# Shaping a nanobody against a Diadema fatty acid-binding protein

A lysine projects from a strand of the target, close to a patch of nonpolar side chains, and meets two aspartates of the starting nanobody. The target is liver-like fatty acid-binding protein 1 from Diadema. All structures and binding effects here are computed predictions, and experiments might show something different.

Target sequence: MPADFSGTWSIDKHDSFDALLDLLTVPAEKRPPFPITQLTVEITQKGDNMHIKSTTAQGCNDYSFDIGSEFETNLVVWMPKMKVTSAWEGDSVVLTNEQGFKLTRSLEGGQMVTTMGKGDTTAKVYFNKTS

Starting nanobody: QVQLVESGGGLVQAGGSLRLSCAASGFTISGYSAHWYRQAPGKEREWVAAINNDGDFTHYADSVKGRFTISRDNAKNTVYLQMNSLKPEDTAVYYCNVRRYSYSREYKDYWGQGTQVTVSS

Predicted starting complex, target first:
């Protein structure tokens, strides 16, 4: 039975996120102020369909996909647009691109943990469920 | 000897197109992200576009989004800026910049000398 990510998730903390922004080549002019304290991810999961709405101080972005599909998203407003393929890996939802970028959403001890990276770069964002 | 050389600038009528090139010599750009900046007379240099080392992430300033496309050919050691629907306010010296990103925020970068783009009404 796959994990259920449905809910409203608010950022708790993050690790190595500025290294991720360097990896993604986000220009200084588009970067959020650090630490990131205003990030909410609203997830509606119905079977293999997911709708995700990310809200930051800089705006919001939403997208929908079926797990197993390919789609374009920028995840949050200040991240680059990327074409990704979705899949289940065990109880985690994984997005990958052709060049080795990987995003994994996992449930760990009541938190949602988003792990993102490429090559030797790995960042984590920890979310608490608020509803 | 290490250098970046921009080319493809010139005079063009509003609504026209230009393609800028930035060729690297003395090093390989495949390990570097690439950026275009521009500076109009009497203004500060402003960021225009960025592309990561593999070419899978691109970013644009709002003023050029939808009109400009950054690209790279690592085999030719060259970065490009395709500029369409040019406006007089795009008139500037355009600079190529490449950077090696770093977790410690230590990085090396190189700048070209710039190429003039003039858009007449």
């Amino acid at each position: 039975m796959p994990a259920d990510f449905s809910g409203t998730w608010s950022i708790d903390k993050h690790d190595s996120f500025d290294a991720l922004l360097d990896l993604l080549t986000v220009p200084a002019e588009k970067r959020p102020p650090f630490p990131i304290t205003q990030l909410t991810v609203e997830i509606t999961q119905k079977g293999d369909n997911m709708h995700i709405k990310s809200t930051t101080a800089q705006g919001c972005n939403d997208y929908s996909f079926d797990i197993g599909s390919e789609f374009e998203t920028n995840l949050v407003v200040w991240m680059p647009k990327m074409k990704v393929t979705s899949a289940w890996e065990g109880d985690s939802v994984v997005l990958t691109n052709e060049q080795g970028f990987k995003l994994t959403r996992s449930l760990e001890g009541g938190q949602m943990v988003t792990t993102m990276g490429k090559g030797d770069t790995t960042a984590k964002v920890y979310f608490n469920k608020t509803s | 000897q290490v250098q970046l050389v921009e080319s493809g600038g010139g005079l063009v009528q509003a609504g026209g197109s230009l393609r800028l090139s930035c060729a690297a010599s003395g090093f390989t750009i495949s390990g570097y992200s690439a950026h275009w900046y521009r500076q109009a007379p009497g203004k500060e240099r402003e960021w225009v576009a960025a592309i990561n080392n593999d070419g899978d992430f691109t970013h644009y300033a709002d003023s050029v989004k939808g009109r400009f496309t950054i690209s790279r050919d690592n085999a030719k050691n060259t970065v490009y800026l395709q500029m369409n629907s040019l406006k007089p306010e795009d008139t500037a010296v355009y600079y190529c910049n490449v950077r090696r990103y770093s977790y410690s925020r230590e990085y090396k970068d190189y700048w070209g000398q710039g190429t003039q783009v003039t858009v007449s009404s």

Numbering runs sequentially along each chain, without an antibody scheme. Each candidate is made from, and compared with, the parent sequence, meaning the best design so far.

## 1. Positions 53, 57, 103 and 106

With lysine in place of Asn53 and Tyr103, isoleucine in place of Phe57 and arginine in place of Glu106, the nanobody is predicted to bind better. Only position 57, in CDR2, steadily touches the target. Phenylalanine there lies against target Leu24, Pro80, Met82 and Phe101, while isoleucine keeps Leu24 and Pro80. The contacts do not explain the gain, and no single change can take the credit. All four carry forward.

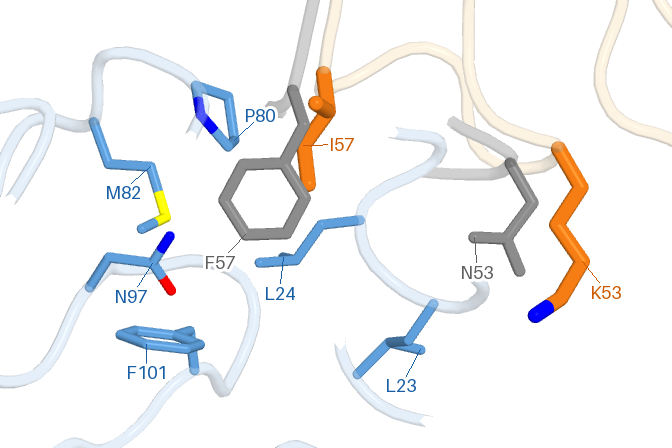
Isoleucine replacing Phe57 and lysine replacing Asn53, with old side chains gray, new ones orange, and target residues, including Leu24, Pro80 and Met82, blue. These views use one predicted model apiece and draw its polar contacts as dashes; the text counts only contacts that most of the models share.

## 2. Position 59

The predicted outcome of glutamate in place of His59 is a large loss of binding. This CDR2 histidine hydrogen-bonds to the backbone of target Leu24 and Thr25 and nestles against Val26, Pro27 and Pro80. The candidate cannot be placed reliably, perhaps because charged glutamate cannot donate hydrogen bonds and is costly to bury. His59 stays.

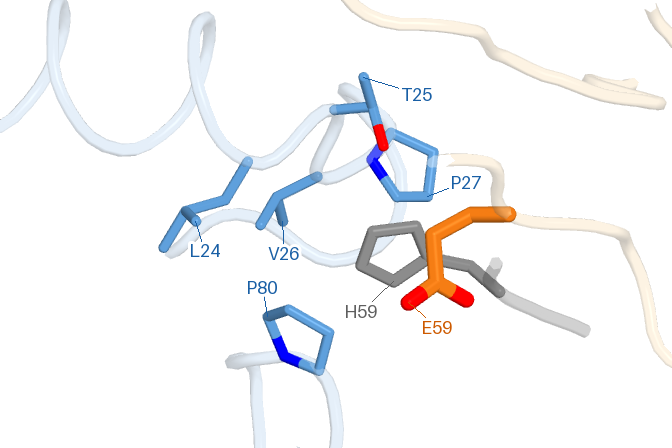
Glutamate replacing His59, with target Leu24 through Pro27 and Pro80.

## 3. Position 99

The modelled effect of isoleucine in place of Arg99 is positive. The CDR3 arginine has no steady partner, and isoleucine only grazes target Ala28, but the nanobody shifts. Binder His35 now meets target Thr25 and Pro27, and binder Tyr37 hydrogen-bonds to target Glu29. Losses include the salt bridge from binder Asp54 to target Lys118. The benefit plausibly comes from the new seating, and Ile99 is kept.

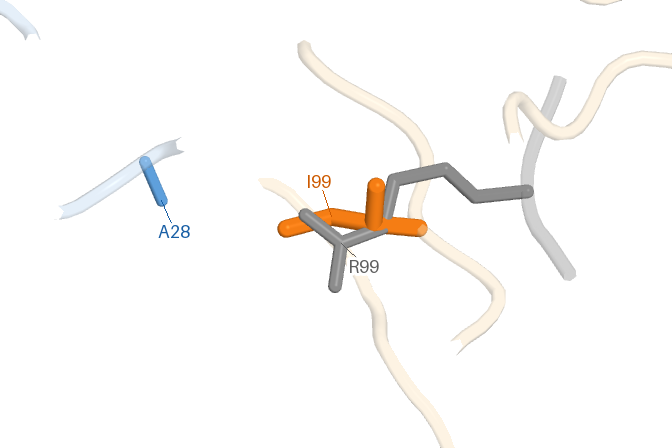
Isoleucine replacing Arg99, with target Ala28.

## 4. Position 51

Should methionine stand in place of Ile51, recognition of the target is expected to deteriorate. Either side chain only brushes target Thr25. Contacts even appear elsewhere, such as binder Asn52 with target Leu23, so the interface offers no clear reason. Ile51 remains.

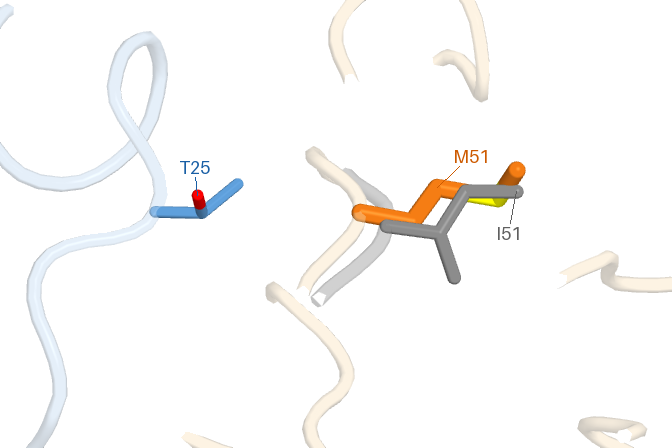
Methionine replacing Ile51, with target Thr25.

## 5. Positions 34, 57, 103 and 104

Glycine in place of Ala34 and Lys103, serine in place of Ile57 and tyrosine in place of Ser104 are together a large predicted loss for binding. No dependable complex emerges. In the parent sequence, Ile57 rests on target Leu23, Leu24 and Lys118, while the other three merely skim target Thr25 or Asp18. Lost nonpolar packing and looser, glycine-bearing loops could both contribute. None of the changes is kept.

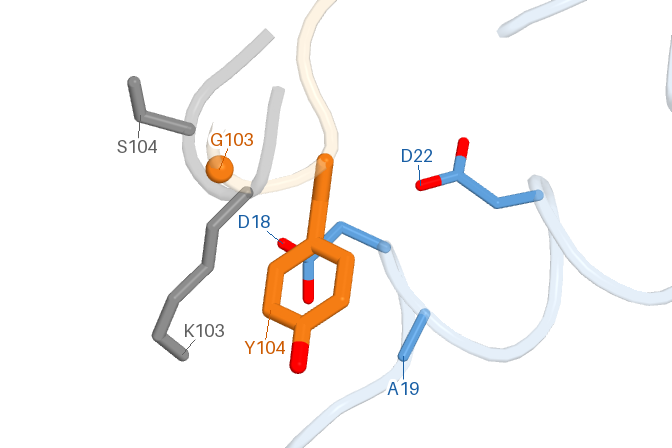
Tyrosine replacing Ser104 and glycine replacing Lys103, overlaid on the parent's pose, with target Asp18, Ala19 and Asp22.

## 6. Position 57

Versus the parent sequence, the candidate with glutamate in place of Ile57 is modelled as much the weaker binder. Its placement is uncertain. A carboxylate probably suits target Leu23 and Leu24 poorly, even with the target's Lys118 nearby. The change is dropped.

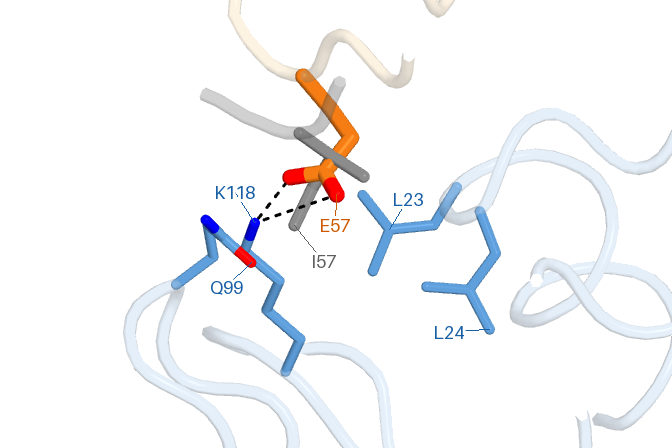
Glutamate replacing Ile57, with target Leu23, Leu24, Gln99 and Lys118.

## 7. Position 103

With tyrosine in place of Lys103, the nanobody is predicted to bind far worse. Both lysine and the restored tyrosine hardly reach target Asp18, although a salt bridge elsewhere, from binder Lys65 to target Glu72, disappears. Positive charge near the aspartate may help, but the local contacts do not account for so large an effect. Lys103 stays.

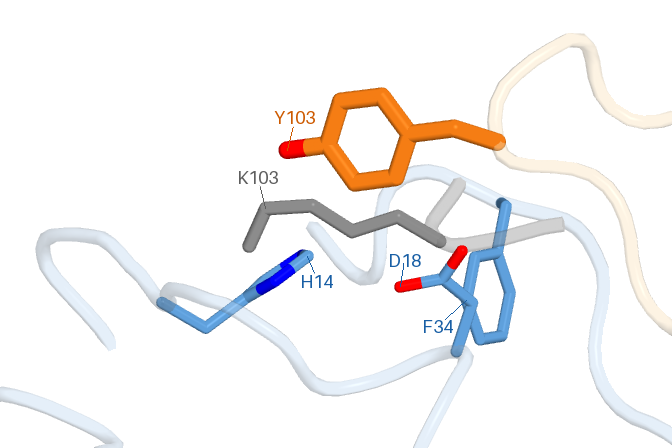
Tyrosine replacing Lys103, with the parent overlaid on the new pose, and target His14, Asp18 and Phe34.

## 8. Position 33

The computed outcome of asparagine in place of Ser33 is no real change in binding. Serine lightly touches target Thr25, whereas asparagine hydrogen-bonds to the backbone of target Asp22. Packing lost between binder Tyr37 and target Glu29, and between binder Ile57 and target Lys118, may offset the new bond. Ser33 is retained.

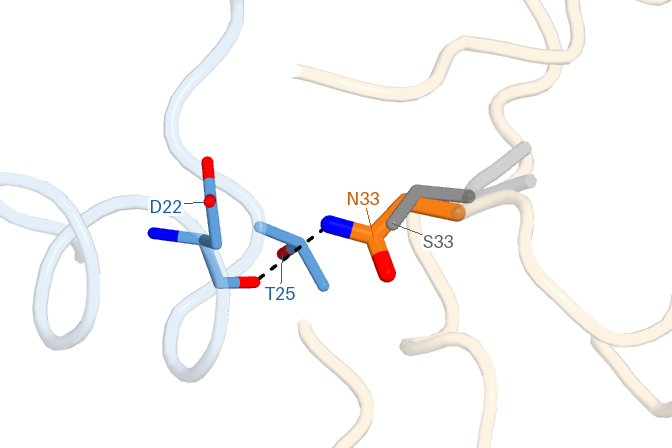
Asparagine replacing Ser33, with target Asp22 and Thr25.

## 9. Position 108

The predicted effect of tyrosine in place of Lys108 is positive. Neither residue makes a lasting target contact from this CDR3 position. Binder His59 gains packing against target Met82, so the benefit may be indirect, perhaps through loop shape. Tyr108 joins the parent sequence.

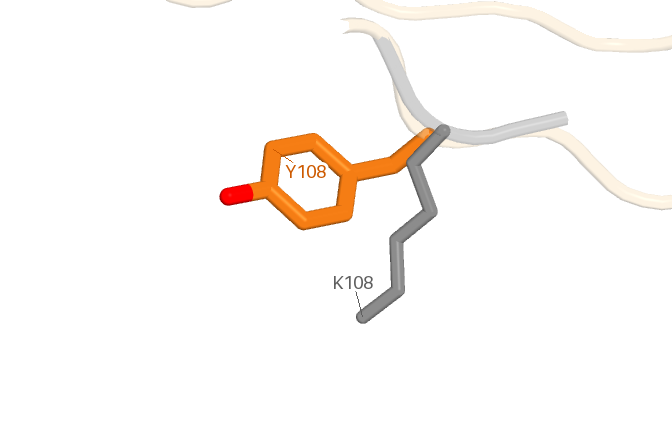
Tyrosine replacing Lys108, with no target residue close enough to draw.

## 10. Position 101

With valine in place of Tyr101, recognition is expected to deteriorate sharply. This CDR3 tyrosine lies against target Asp22, Ala28 and Arg31, hydrogen-bonding to Arg31 and the Ala28 backbone. Valine retains only the Asp22 contact, presumably because it lacks both the ring's reach and the hydroxyl. Tyr101 stays.

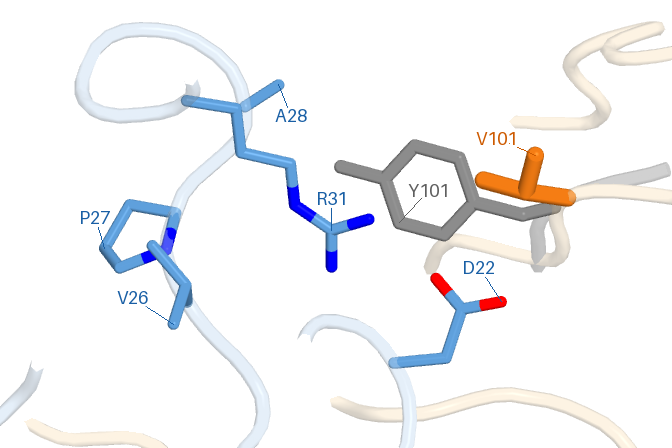
Valine replacing Tyr101, with target Asp22, Ala28 and Arg31.

## 11. Positions 35, 58, 101 and 107

Asparagine in place of His35 and Thr58, arginine in place of Tyr101 and valine in place of Tyr107 amount to a large computed loss for binding. No trustworthy arrangement results. Besides Tyr101's contacts, this puts at risk His35's packing with target Thr25 and Pro27, Thr58's hydrogen bond to target Gln99, and Tyr107's contact with target Ala28. The new arginine might repel target Arg31, but the effects cannot be separated. The candidate is set aside.

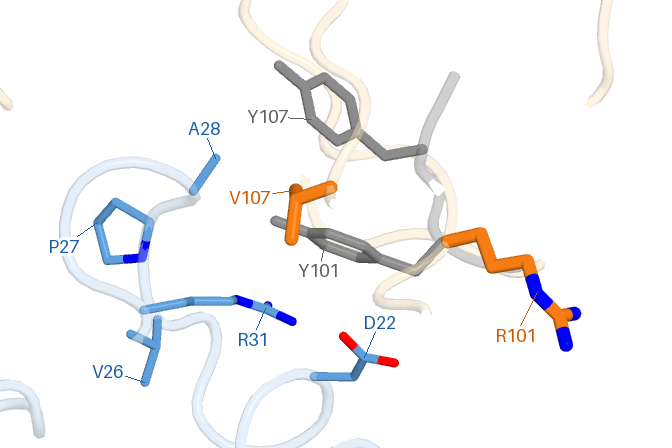
Arginine replacing Tyr101 and valine replacing Tyr107, with target Asp22, Ala28 and Arg31.

## 12. Positions 35, 50, 57 and 107

The candidate with glutamine in place of His35, proline in place of Ala50, glutamate in place of Ile57 and glycine in place of Tyr107 is predicted to be much the weaker binder. The parent's residues cover target Leu23, Leu24, Thr25, Pro27 and Ala28, and their replacements yield no convincing complex. Glutamate at 57 is already unfavorable alone, and proline may distort the binder's backbone. Nothing carries forward.

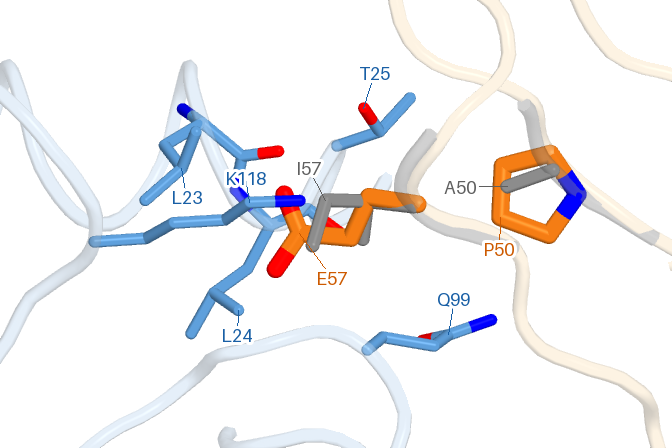
Glutamate replacing Ile57 and proline replacing Ala50, overlaid on the parent's pose, with target Leu23, Leu24, Thr25 and Lys118.

## 13. Position 57

With phenylalanine in place of Ile57, the nanobody is predicted to bind better. Isoleucine reaches only target Leu23 and Leu24, while the ring spans Leu24, Pro80, Met82, Gln99 and Lys118, probably filling this largely nonpolar patch more fully. Hydrogen bonds also rearrange, with new ones from binder Ser33 to target Thr25 and from the binder's Asp56 backbone to target Lys118.

The starting residue thus returns and is kept. This suggests that the first candidate's gain comes from its other changes, although the pose has since moved.

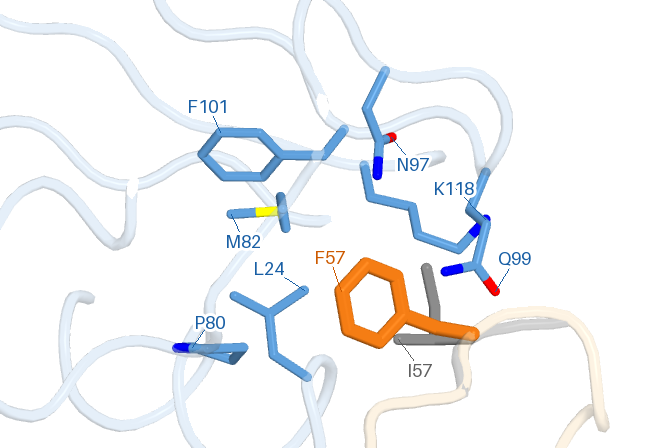
Phenylalanine replacing Ile57, with target Leu24, Pro80, Met82, Gln99 and Lys118.

## 14. Position 51

Leucine in place of Ile51 brings no real change in predicted binding. Both isomers only graze target Thr25, so their similar size may be what matters. Binder Asn52 loses its hydrogen bond to target Leu23, and binder Arg105 leaves target Phe34, at no evident cost. The parent sequence keeps Ile51.

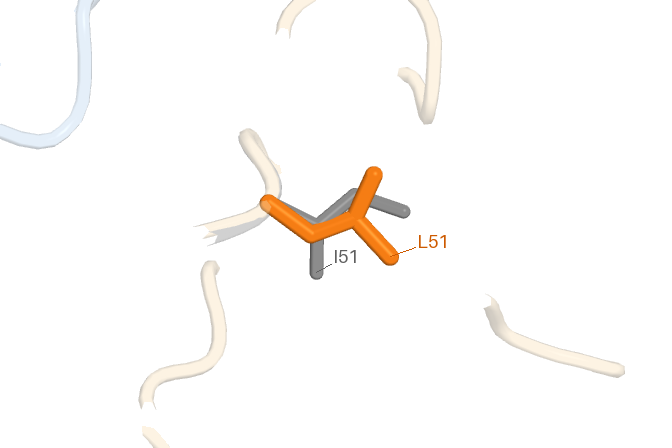
Leucine replacing Ile51, with no target residue near enough to show.

## 15. Position 56

The modelled effect of asparagine in place of Asp56 is strongly negative. Asparagine preserves the packing and backbone hydrogen bond with target Lys118 but loses the salt bridge. Binder Phe57 also parts from target Pro80. Since aspartate and asparagine have nearly the same shape, the missing charge is the likely cause. Asp56 stays.

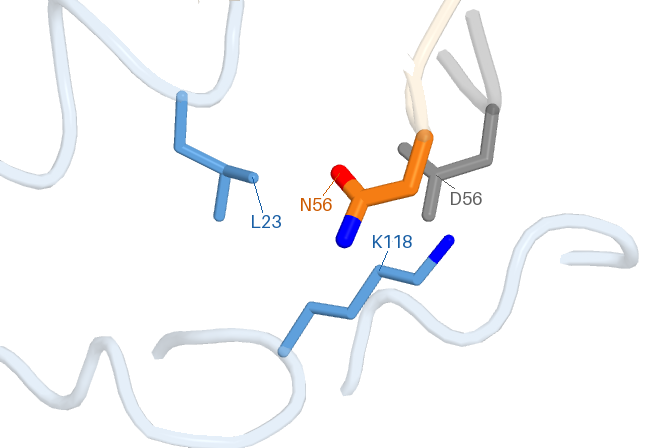
Asparagine replacing Asp56, with target Leu23 and Lys118.

## 16. Positions 52, 56, 57 and 58

With tyrosine in place of Asn52 and Phe57, asparagine in place of Asp56 and alanine in place of Thr58, recognition is expected to deteriorate greatly. No reliable pose is found. In the parent sequence, these CDR2 residues hydrogen-bond to target Leu23 and Gln99, pair with Lys118 and cover the nonpolar patch. Asparagine at 56 is costly alone, so the share of the others is unknown. All are discarded.

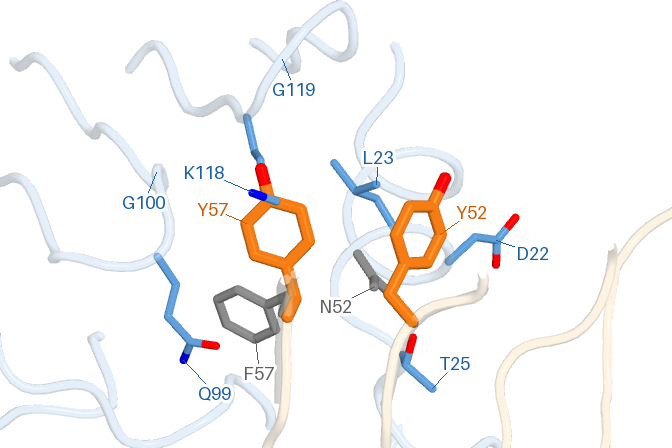
Tyrosines replacing Phe57 and Asn52, overlaid on the parent's pose, with target Leu23, Thr25, Gln99 and Lys118.

## 17. Position 56

Glutamate in place of Asp56 is a large predicted loss for binding. The salt bridge to target Lys118 survives, but the backbone hydrogen bond does not. Binder Phe57 trades target Pro80 and Met82 for Leu23 and Phe101, and binder Thr58 loses its backbone bond to target Gln99. Charge alone seems insufficient, as the extra methylene may displace the loop. The change is rejected.

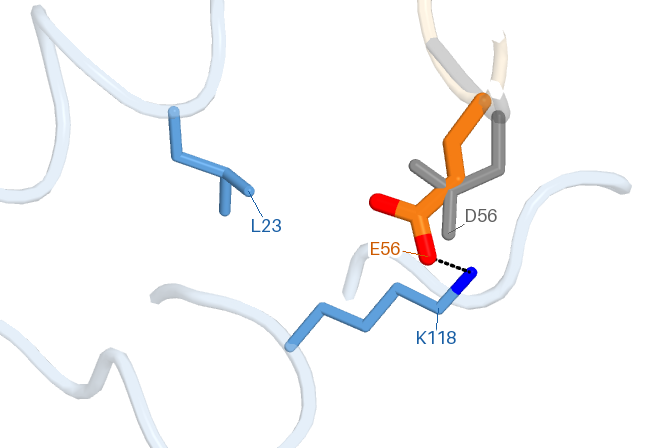
Glutamate replacing Asp56, with target Leu23 and Lys118.

## 18. Position 56

Versus the parent sequence, the candidate with glutamine in place of Asp56 is computed to be by far the weaker binder. Glutamine hydrogen-bonds to target Lys118 and the Gln99 backbone but forms no salt bridge, and binder Ser33 and His35 lose contacts with target Thr25. Taken together, the replacements at 56 suggest that both negative charge and short reach matter. Asp56 remains.

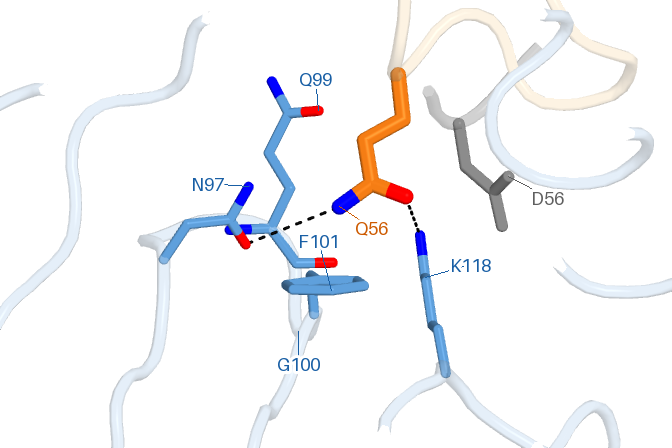
Glutamine replacing Asp56, with target Asn97, Gln99, Phe101 and Lys118.

## What this target asks of a binder

The best design is candidate 13: QVQLVESGGGLVQAGGSLRLSCAASGFTISGYSAHWYRQAPGKEREWVAAINKDGDFTHYADSVKGRFTISRDNAKNTVYLQMNSLKPEDTAVYYCNVIRYSKSRRYYDYWGQGTQVTVSS

It differs from the start by Lys53, Ile99, Lys103, Arg106 and Tyr108. It is predicted to bind far better, with a confidently modelled interface.

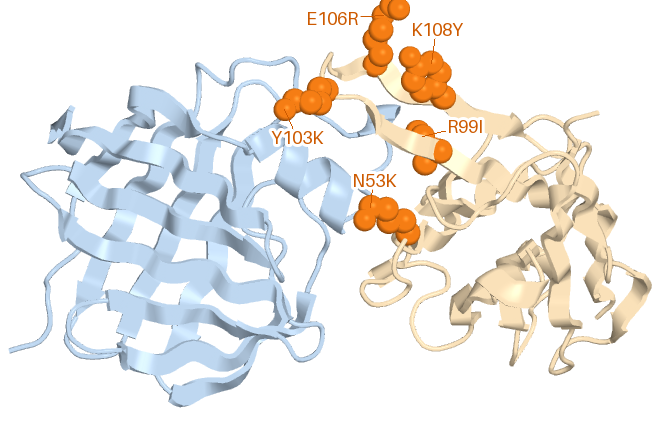
The final complex, with the target pale blue, the binder pale orange, and side chains that differ from the start as orange spheres.

The predictions favor an interface built around CDR2. Binder Asp56 offers a short acidic side chain to target Lys118, binder Phe57 lays an aromatic ring across target Leu24, Pro80 and Met82, and binder His59 hydrogen-bonds to the target backbone at Leu24 and Thr25. In CDR3, Tyr101 brings a ring and a hydroxyl to target Asp22 and Arg31. Binder His35, Tyr37, Asn52 and Thr58 add supporting contacts, though none is tested alone.

The predictions also favor binder Ile99, Lys103 and Tyr108 despite little or no direct contact, so positions outside the interface deserve attention. They disfavor glutamate at binder positions 57 and 59, a neutral or longer side chain at 56, valine at 101, tyrosine at 103 and methionine at 51.